Our target is FabG, the bacterial 3-oxoacyl-[acyl-carrier-protein] reductase, an enzyme of fatty acid synthesis. Its chain reads: MVLDVNLKGVFNLTRHVGPYMQAQGSGSVINISSVVGVFGNIGQANYAATKAGLIGLTKTWAKEFSMKGGNVRVNAIAPGYTMTDILKTVPQEMLDKFAAMTMLGRLGQPHEIASAALFLASDESGYITGQVLQVDGGMRL

The binder is a 76-residue miniprotein, and it begins as: GKKSLNIFINQEVIRKDENGEEIITETLLAIHIDKENGEVKTKATLIERTPPDPDADEILELIVEKLEEYGKRVFN

Predicted structure:
Amino acid sequence: MVLDVNLKGVFNLTRHVGPYMQAQGSGSVINISSVVGVFGNIGQANYAATKAGLIGLTKTWAKEFSMKGGNVRVNAIAPGYTMTDILKTVPQEMLDKFAAMTMLGRLGQPHEIASAALFLASDESGYITGQVLQVDGGMRL
Amino acid sequence: GKKSLNIFINQEVIRKDENGEEIITETLLAIHIDKENGEVKTKATLIERTPPDPDADEILELIVEKLEEYGKRVFN
């Protein structure tokens, strides 16, 4: 399904998603942020600003899309370092340093981020909106 | 009961173009799951992506797979 797009620009399209989903009865909006948007990180000012902006939008849209009895939830996932194909090319010494920054002592796996997204998409999280779920193994940036 | 699930996934990426200038892109993915004619259908529509982010694609593909499996479980 493609949303009927009469507007240009990323934020204009996204702000209309809630009303569209409300007309269909319910919905779940999931913004993929980052622990860099939560904590910041040296050398990543633009990335941090973008990901932090998604957190602010998550909270704003959660309020707006629940107005007038709306049943559209809006949440963010903030992944930590996740063992993707690209990160697998990084030297093991650096991967070990990333793992040491977490309470769980390891990098996350893509399926662990996907599992968090499934939870936020499903009715099992029906009372959760406006939240940022850090899926980062307890990362200390 | 439950008639459909509507999910919208939003990811913003800052990238540099071929001239080294920063551009902001957003990957917008709409996922709709319902039951039509006794069959559970999952439709994932990529609304915008410019340019691709391979890490995001890997995770987004897994999300679609999990939602498809979930829909078959809860609508049957």

How does it sit? Its first strand (residues 6 to 14) runs alongside a target strand, sharing backbone hydrogen bonds with the target's Ser28, Ile30 and Ile32. Its first helix (55 to 70) lies over the target's Pro110 to Leu118, and near the front a loop lysine, Lys2, reaches the target's Asp123. Every structure and every outcome here is computed by a model, not measured. We change the protein step by step, always comparing with the best design so far, the template.

Problem: Characterise the predicted binding outcome of Lys2→Leu/Glu26→Lys/Lys66→Arg. In the template, loop Lys2 forms a salt bridge with the target's Asp123, strand-two Glu26 lies against Val10, and helix Lys66 hydrogen-bonds Ser115 while touching His111, Ala114 and Leu118.

Solution: Impaired binding, by prediction. Leu2 has only slight contact with Asp123, and Lys26 only grazes Val5. Arg66 keeps Ser115 and Leu118 but leaves His111 and Ala114. Uncharged leucine cannot pair with an aspartate, which probably contributes, though the three swaps are not separated.

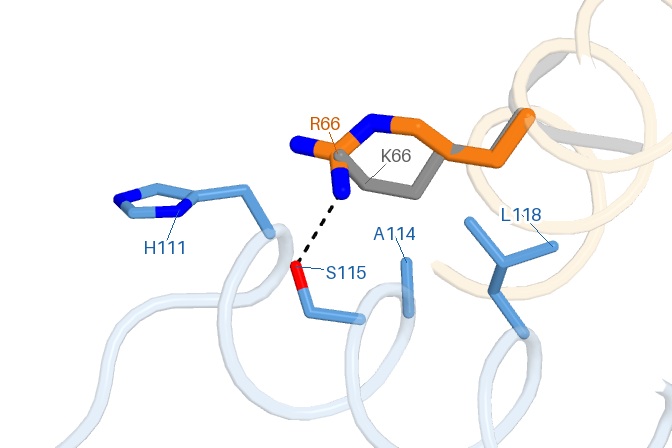
Close-up of Lys66→Arg, old side chain gray and new one orange, with the target's His111, Ala114, Ser115 and Leu118 in blue. Throughout, dashed lines are the polar contacts of just the one model drawn; a bond that most other predictions lack is treated as absent in the text.

Problem: Statement: Gln11→Pro/Ala30→Val/Asp55→Asn would impair recognition of the target. True? Gln11, mid-strand, rests on the target's Ile32; Ala30 touches nothing steadily; Asp55, opening the helix, hydrogen-bonds Thr84 and also touches Ile86.

Solution: True; recognition is predicted to be strongly impaired. Asn55 keeps its contacts and Val30 still has none. Pro11 has little hold on Ile32, and nearby backbone bonds disappear, from Asn10 to Ile32 and from Glu12 to Lys51. Proline has no backbone N-H to give, so it is the likeliest culprit, though not an isolated one.

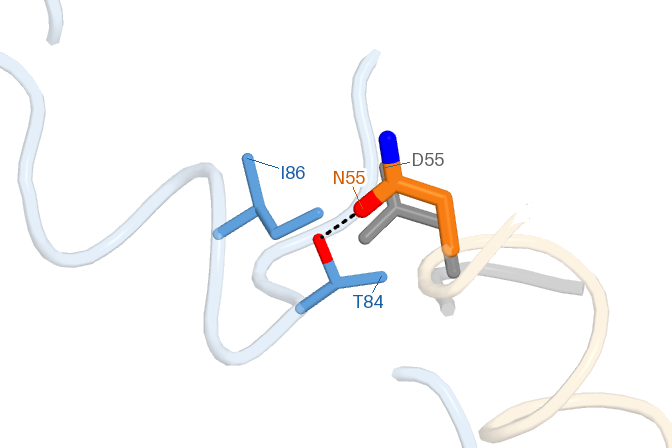
Close-up of Asp55→Asn, with the target's Thr84 and Ile86.

Problem: Would the Glu26→Trp variant be predicted to bind better or worse than the template? Glu26, on the second strand, lies against the target's Val10.

Solution: Worse than the template, the model expects. Trp26 still covers Val10. Elsewhere Lys2 lets go of Asp123, but the binder's Lys35 forms a salt bridge there instead. The contacts do not clearly explain the loss.

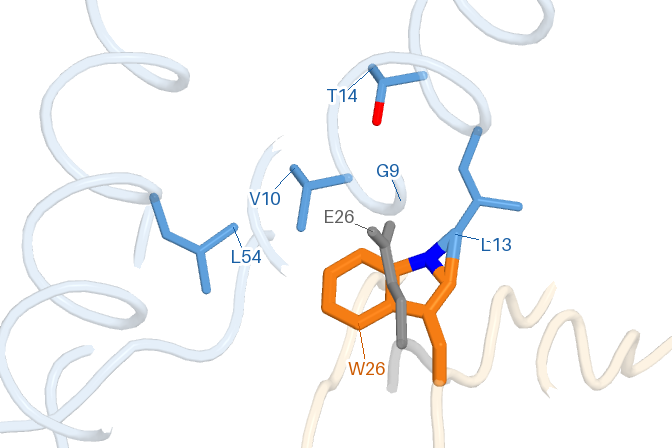
Close-up of Glu26→Trp, with the target's Gly9, Val10, Leu13, Thr14 and Leu54.

Problem: Sort Asn10→Glu/Gln11→Phe/Lys43→Trp into one of three predicted bins: stronger binder, weaker binder, or no change. Asn10 shares backbone bonds with the target's Ile30 and Ile32 and hydrogen-bonds Asn31; Gln11 touches Ile32; Lys43, on strand three, touches nothing steadily.

Solution: Weaker binder, as modelled. Glu10 keeps the strand pairing and trades Asn31 for Thr14, Phe11 stays on Ile32, and Trp43 finds Val2. Meanwhile Lys2 loses its salt bridge with Asp123, a plausible part of the cost, but no single swap can be blamed.

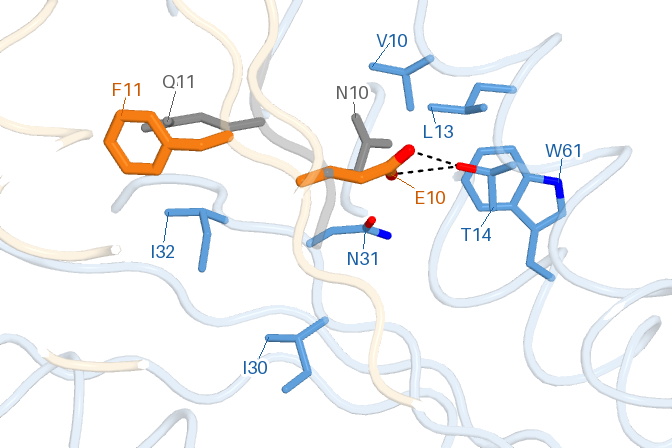
Close-up of Asn10→Glu/Gln11→Phe, with the target's Val10, Leu13, Thr14, Ile30, Asn31, Ile32 and Trp61.

Problem: Classify the predicted effect of Ile14→Leu on interface affinity: enhancing, neutral, or detrimental? Ile14, at the end of the first strand, touches the target's Asn46, Tyr47 and Thr50.

Solution: Neutral, by prediction. Leu14 keeps only Tyr47, while the binder's Asn10 gains a hydrogen bond to Thr14 and Glu26 one to the backbone of Val10. The two side chains are alike in size and greasiness, so little net change is unsurprising.

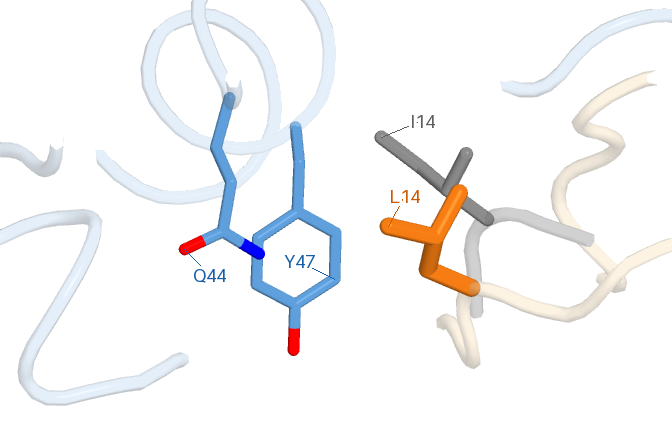
Close-up of Ile14→Leu, the old binder laid onto the new pose, with the target's Gln44 and Tyr47.

Problem: Characterise the predicted outcome of Ile14→Pro/Glu22→Met. Ile14 has the contacts just described; Glu22, on strand two, hydrogen-bonds the target's Asn46.

Solution: Unchanged binding, the model suggests. Neither Pro14 nor Met22 touches the target steadily. The inference is that this end of the interface carries little of the predicted affinity.

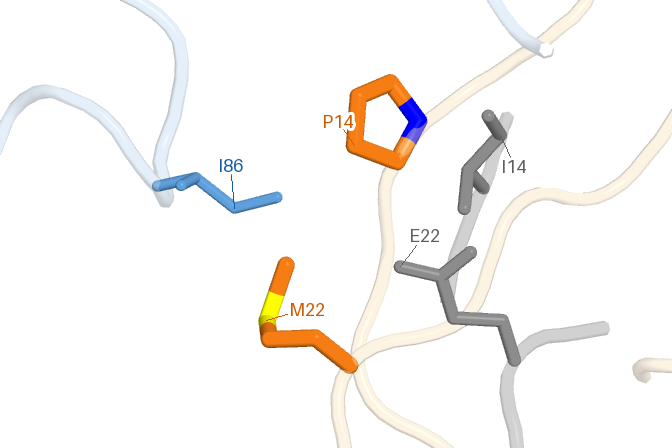
Close-up of Ile14→Pro/Glu22→Met, the old binder laid onto the new pose, with the target's Ile86.

Problem: Statement: Thr45→Val/Leu62→Trp would impair recognition of the target. True? Strand-three Thr45 has no steady contact; Leu62, mid-helix, sits on the target's Pro110 and His111.

Solution: True, recognition is predicted to be impaired. Val45 still touches nothing, and Trp62 keeps both of leucine's neighbours, so the contact list does not show the cause. Tryptophan's bulk may fit poorly here.

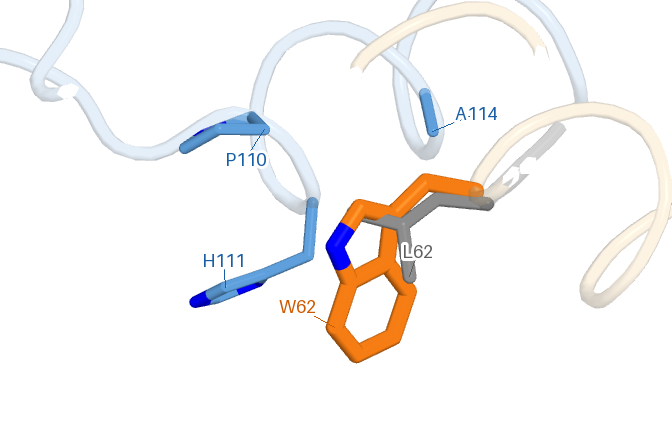
Close-up of Leu62→Trp, with the target's Pro110, His111 and Ala114.

Problem: Would the Leu62→Val variant be predicted to bind better or worse than the template? This is the same helix position, now with a smaller side chain facing Pro110 and His111.

Solution: Worse, according to the model. Val62 touches His111 and Ala114 but gives up Pro110, and the binder's Lys66 loses Ser115 and Leu118. Valine is probably too short to cover what leucine covers.

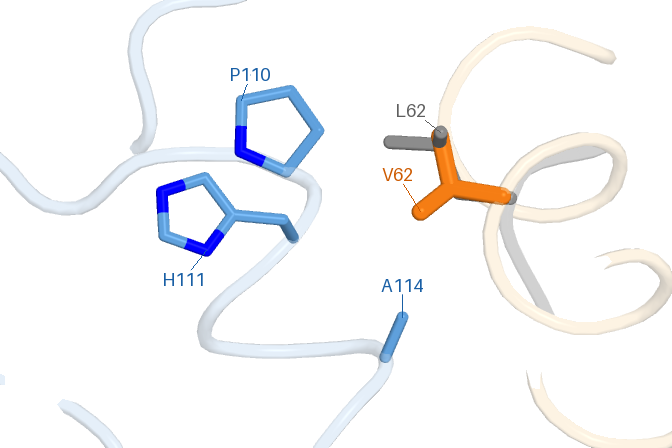
Close-up of Leu62→Val, with the target's Pro110, His111 and Ala114.

Problem: Sort Glu26→Arg/Ile47→Leu into a predicted bin: stronger, weaker, or no change. Glu26 lies against the target's Val10; Ile47, on strand three, makes only slight contact with Leu13.

Solution: Stronger binder, by prediction, and this pair becomes the template. Arg26 rests on Gly9 and Leu47 reaches His16. The binder's Phe8 gains Tyr20 and Leu28 gains His16. The added contact may help, but the credit cannot be divided between the swaps.

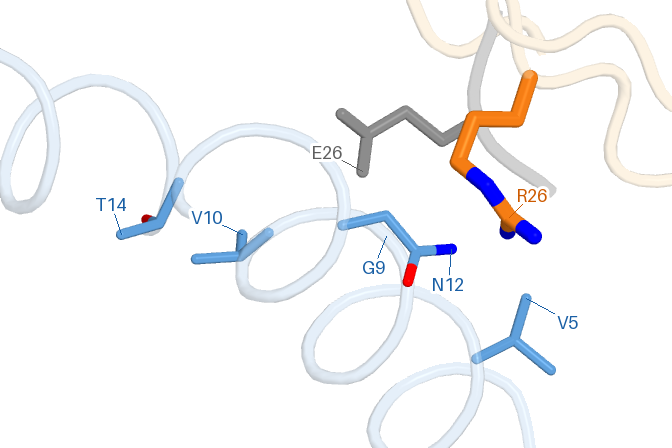
Close-up of Glu26→Arg, with the target's Val5, Gly9, Val10, Asn12 and Thr14.

Problem: Classify the predicted effect of Asn10→Leu on interface affinity: enhancing, neutral, or detrimental? Asn10 pairs through its backbone with the target's Ile30 and Ile32, and hydrogen-bonds Asn31.

Solution: Neutral, the model expects. Leu10 keeps the backbone pairing, drops the Asn31 bond, and touches the target's Val10 and Leu54. Greasy contact probably makes up for the lost polar one.

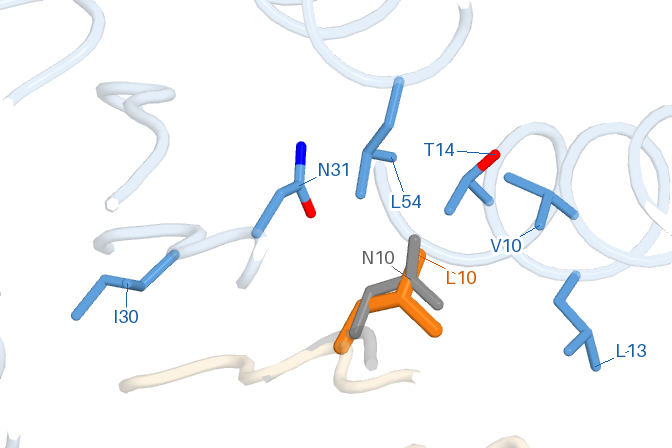
Close-up of Asn10→Leu, with the target's Val10, Leu13, Thr14, Ile30, Asn31 and Leu54.

Problem: Characterise the predicted outcome of Tyr70→Arg. Tyr70, at the helix's far end, covers the target's Leu118 and Ser122.

Solution: Severely impaired binding, by prediction. The model cannot place this variant reliably, so no new contacts can be read. A likely reason is that a charged chain replaces an aromatic ring beside greasy Leu118.

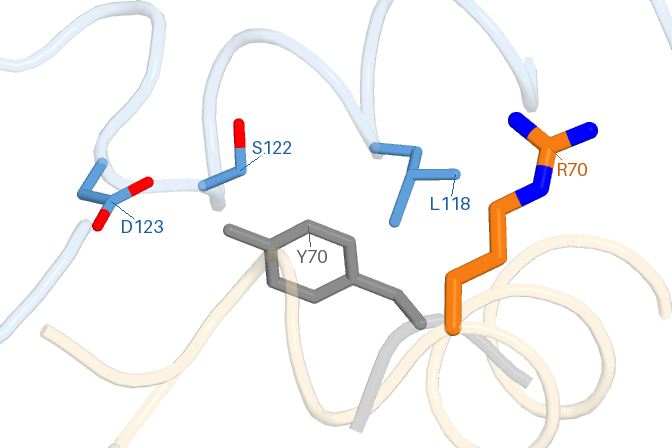
Close-up of Tyr70→Arg, with the target's Leu118, Ser122 and Asp123.

Problem: Statement: Tyr70→Glu would impair recognition of the target. True? The same tyrosine is replaced, this time by a negative charge.

Solution: True, recognition is predicted to be impaired. Glu70 still touches Leu118 but loses Ser122 and comes close to the target's Glu124, a like charge. Repulsion may add to the cost, but since positive arginine fares badly too, the lost aromatic ring is the simpler shared explanation.

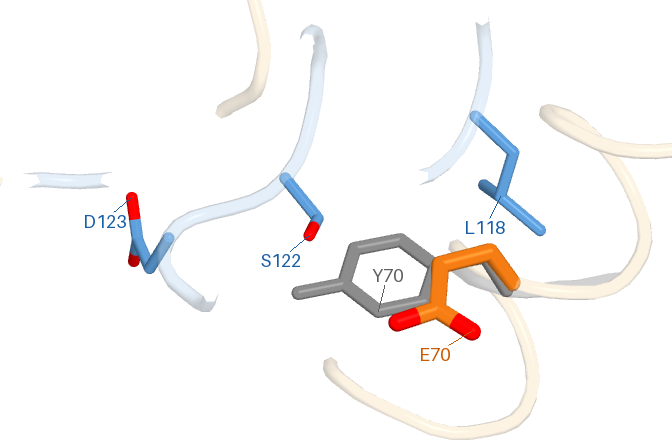
Close-up of Tyr70→Glu, with the target's Leu118, Ser122 and Asp123.

Problem: Would the Gln11→Tyr variant be predicted to bind better or worse than the template? Gln11 rests on the target's Ile32.

Solution: Better than the template, as computed, so Tyr11 is carried forward. It covers Ile32 and also reaches Ser34. A large aromatic side chain with a polar end plausibly suits this mixed greasy and polar patch.

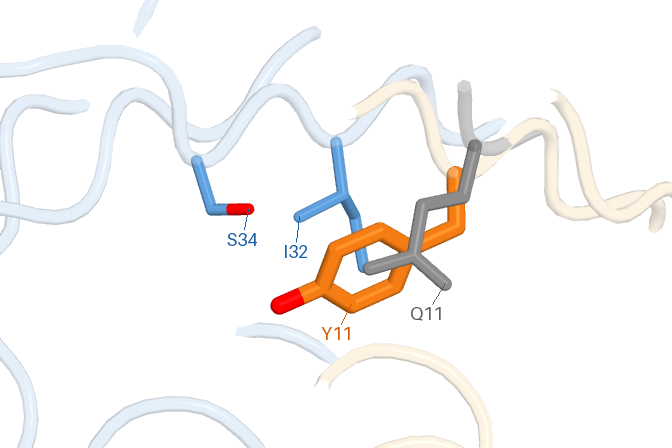
Close-up of Gln11→Tyr, with the target's Ile32 and Ser34.

Problem: Sort Lys2→Arg/Phe8→Leu/Asp55→Glu into a predicted bin: stronger, weaker, or no change. Lys2 holds Asp123; Phe8, on strand one, touches the target's Val17 and Val29 and pairs with Ser28 and Ile30; Asp55 hydrogen-bonds Thr84.

Solution: Stronger binder, the model predicts, and all three swaps join the template. Arg2 keeps the salt bridge, Leu8 touches Val17, Tyr20, Met21 and Val29, and Glu55 hydrogen-bonds Ser34 instead of Thr84. The pose shifts, and the binder's Ile14 now pairs with the backbone of Ser34 and Val36. That longer strand pairing may help; which swap matters most is unknown.

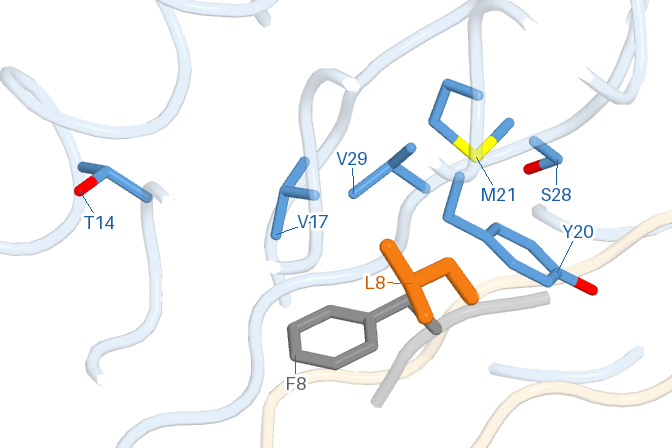
Close-up of Phe8→Leu, with the target's Thr14, Val17, Tyr20, Met21, Ser28 and Val29.

Problem: Classify the predicted effect of Ile14→Val/Arg15→Lys/Leu28→Tyr on interface affinity: enhancing, neutral, or detrimental? Ile14 pairs with Ser34 and Val36 and touches Thr50; Arg15 touches Val36; strand-two Leu28 covers the target's Leu13 and His16.

Solution: Detrimental, by prediction. The pose shifts again. Val14 loses its pairing and touches Tyr47, Lys15 touches nothing, and Tyr28 leaves His16 but hydrogen-bonds the backbone of Val10. Losing Arg15's contact with Val36 may contribute, but the swaps are not separated.

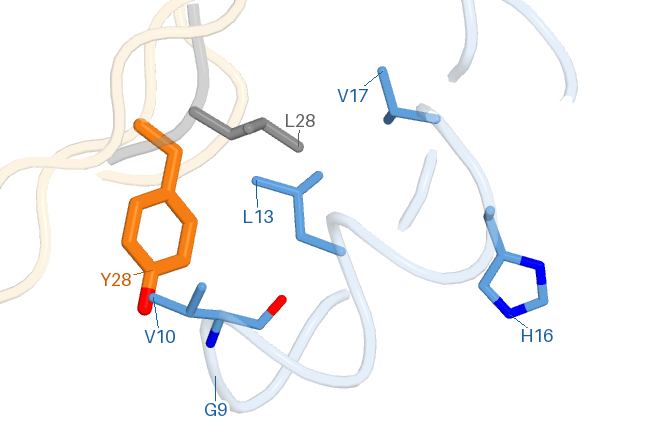
Close-up of Leu28→Tyr, with the target's Gly9, Val10, Leu13, His16 and Val17.

Problem: Characterise the predicted outcome of Asn10→Leu/Ile14→Pro. Asn10 now touches the target's Leu13 as well as bonding Asn31 and pairing with Ile30 and Ile32; Ile14 is as before.

Solution: Unchanged binding, in the model's estimate. Leu10 keeps its pairing and adds Leu54 and Trp61. Pro14 loses the pairing with Ser34 and Val36 but touches Tyr47 and Thr50. Extra greasy contact probably offsets the lost backbone bonds.

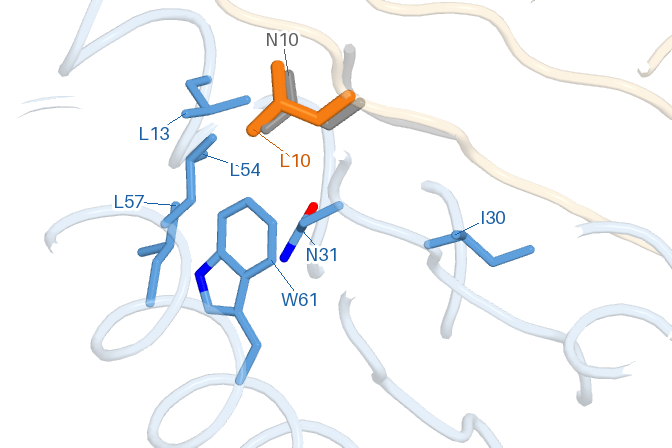
Close-up of Asn10→Leu, with the target's Leu13, Ile30, Asn31, Leu54, Leu57 and Trp61.

Problem: Statement: Val13→Ala/Arg49→Lys would impair recognition of the target. True? Val13, late in strand one, touches the target's Val36; strand-three Arg49 touches nothing steadily.

Solution: True, recognition is predicted to be impaired. Ala13 no longer reaches Val36, Lys49 still has no contact, and the binder's Glu12 loses its backbone pairing with Ile32 and Ser34. Alanine is probably too small for this spot, although the two swaps come together.

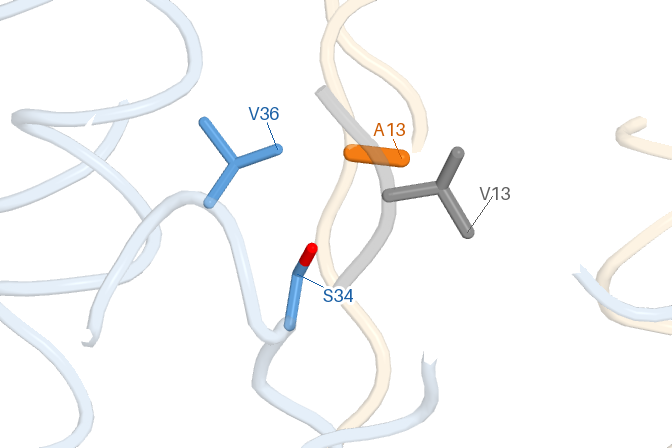
Close-up of Val13→Ala, with the target's Ser34 and Val36.

The best design is therefore the template that takes in Lys2→Arg, Phe8→Leu, Gln11→Tyr, Glu26→Arg, Ile47→Leu and Asp55→Glu. It is predicted to bind far better than the starting design, and its sequence is: GRKSLNILINYEVIRKDENGEEIITRTLLAIHIDKENGEVKTKATLLERTPPDPEADEILELIVEKLEEYGKRVFN

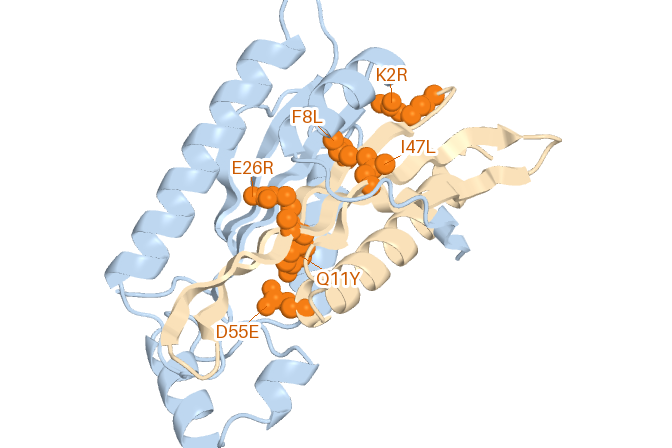
The whole final complex, target pale blue and binder pale orange, with the side chains that differ from the start as orange spheres.

So what does this target want from a binder? The predictions favor a first strand that pairs with the target's Ser28 to Val36, and a helix that lies over Pro110 to Ser122. On the helix, position 70 wants an aromatic: tyrosine outdoes both arginine and glutamate, each tried alone. Position 62 wants leucine; valine alone is worse, and tryptophan is worse in a pair. On the strand, position 11 favors tyrosine, while proline and phenylalanine appear only in weaker combinations. Position 13 seems to need a side chain big enough to reach Val36, and position 8 accepts leucine, though both hints come from combined swaps.

A positive charge at position 2, facing Asp123, looks worth keeping, again on combined evidence. At position 26 tryptophan is unfavorable by itself, while arginine appears in a stronger pair and lysine in a weaker trio. Positions 10 and 14 are more forgiving: leucine is neutral at each when tried alone, so neither is the first place to seek gains. What to avoid, then, is charge in place of Tyr70, a resized side chain at 62, and, more tentatively, proline in the middle of the pairing strand.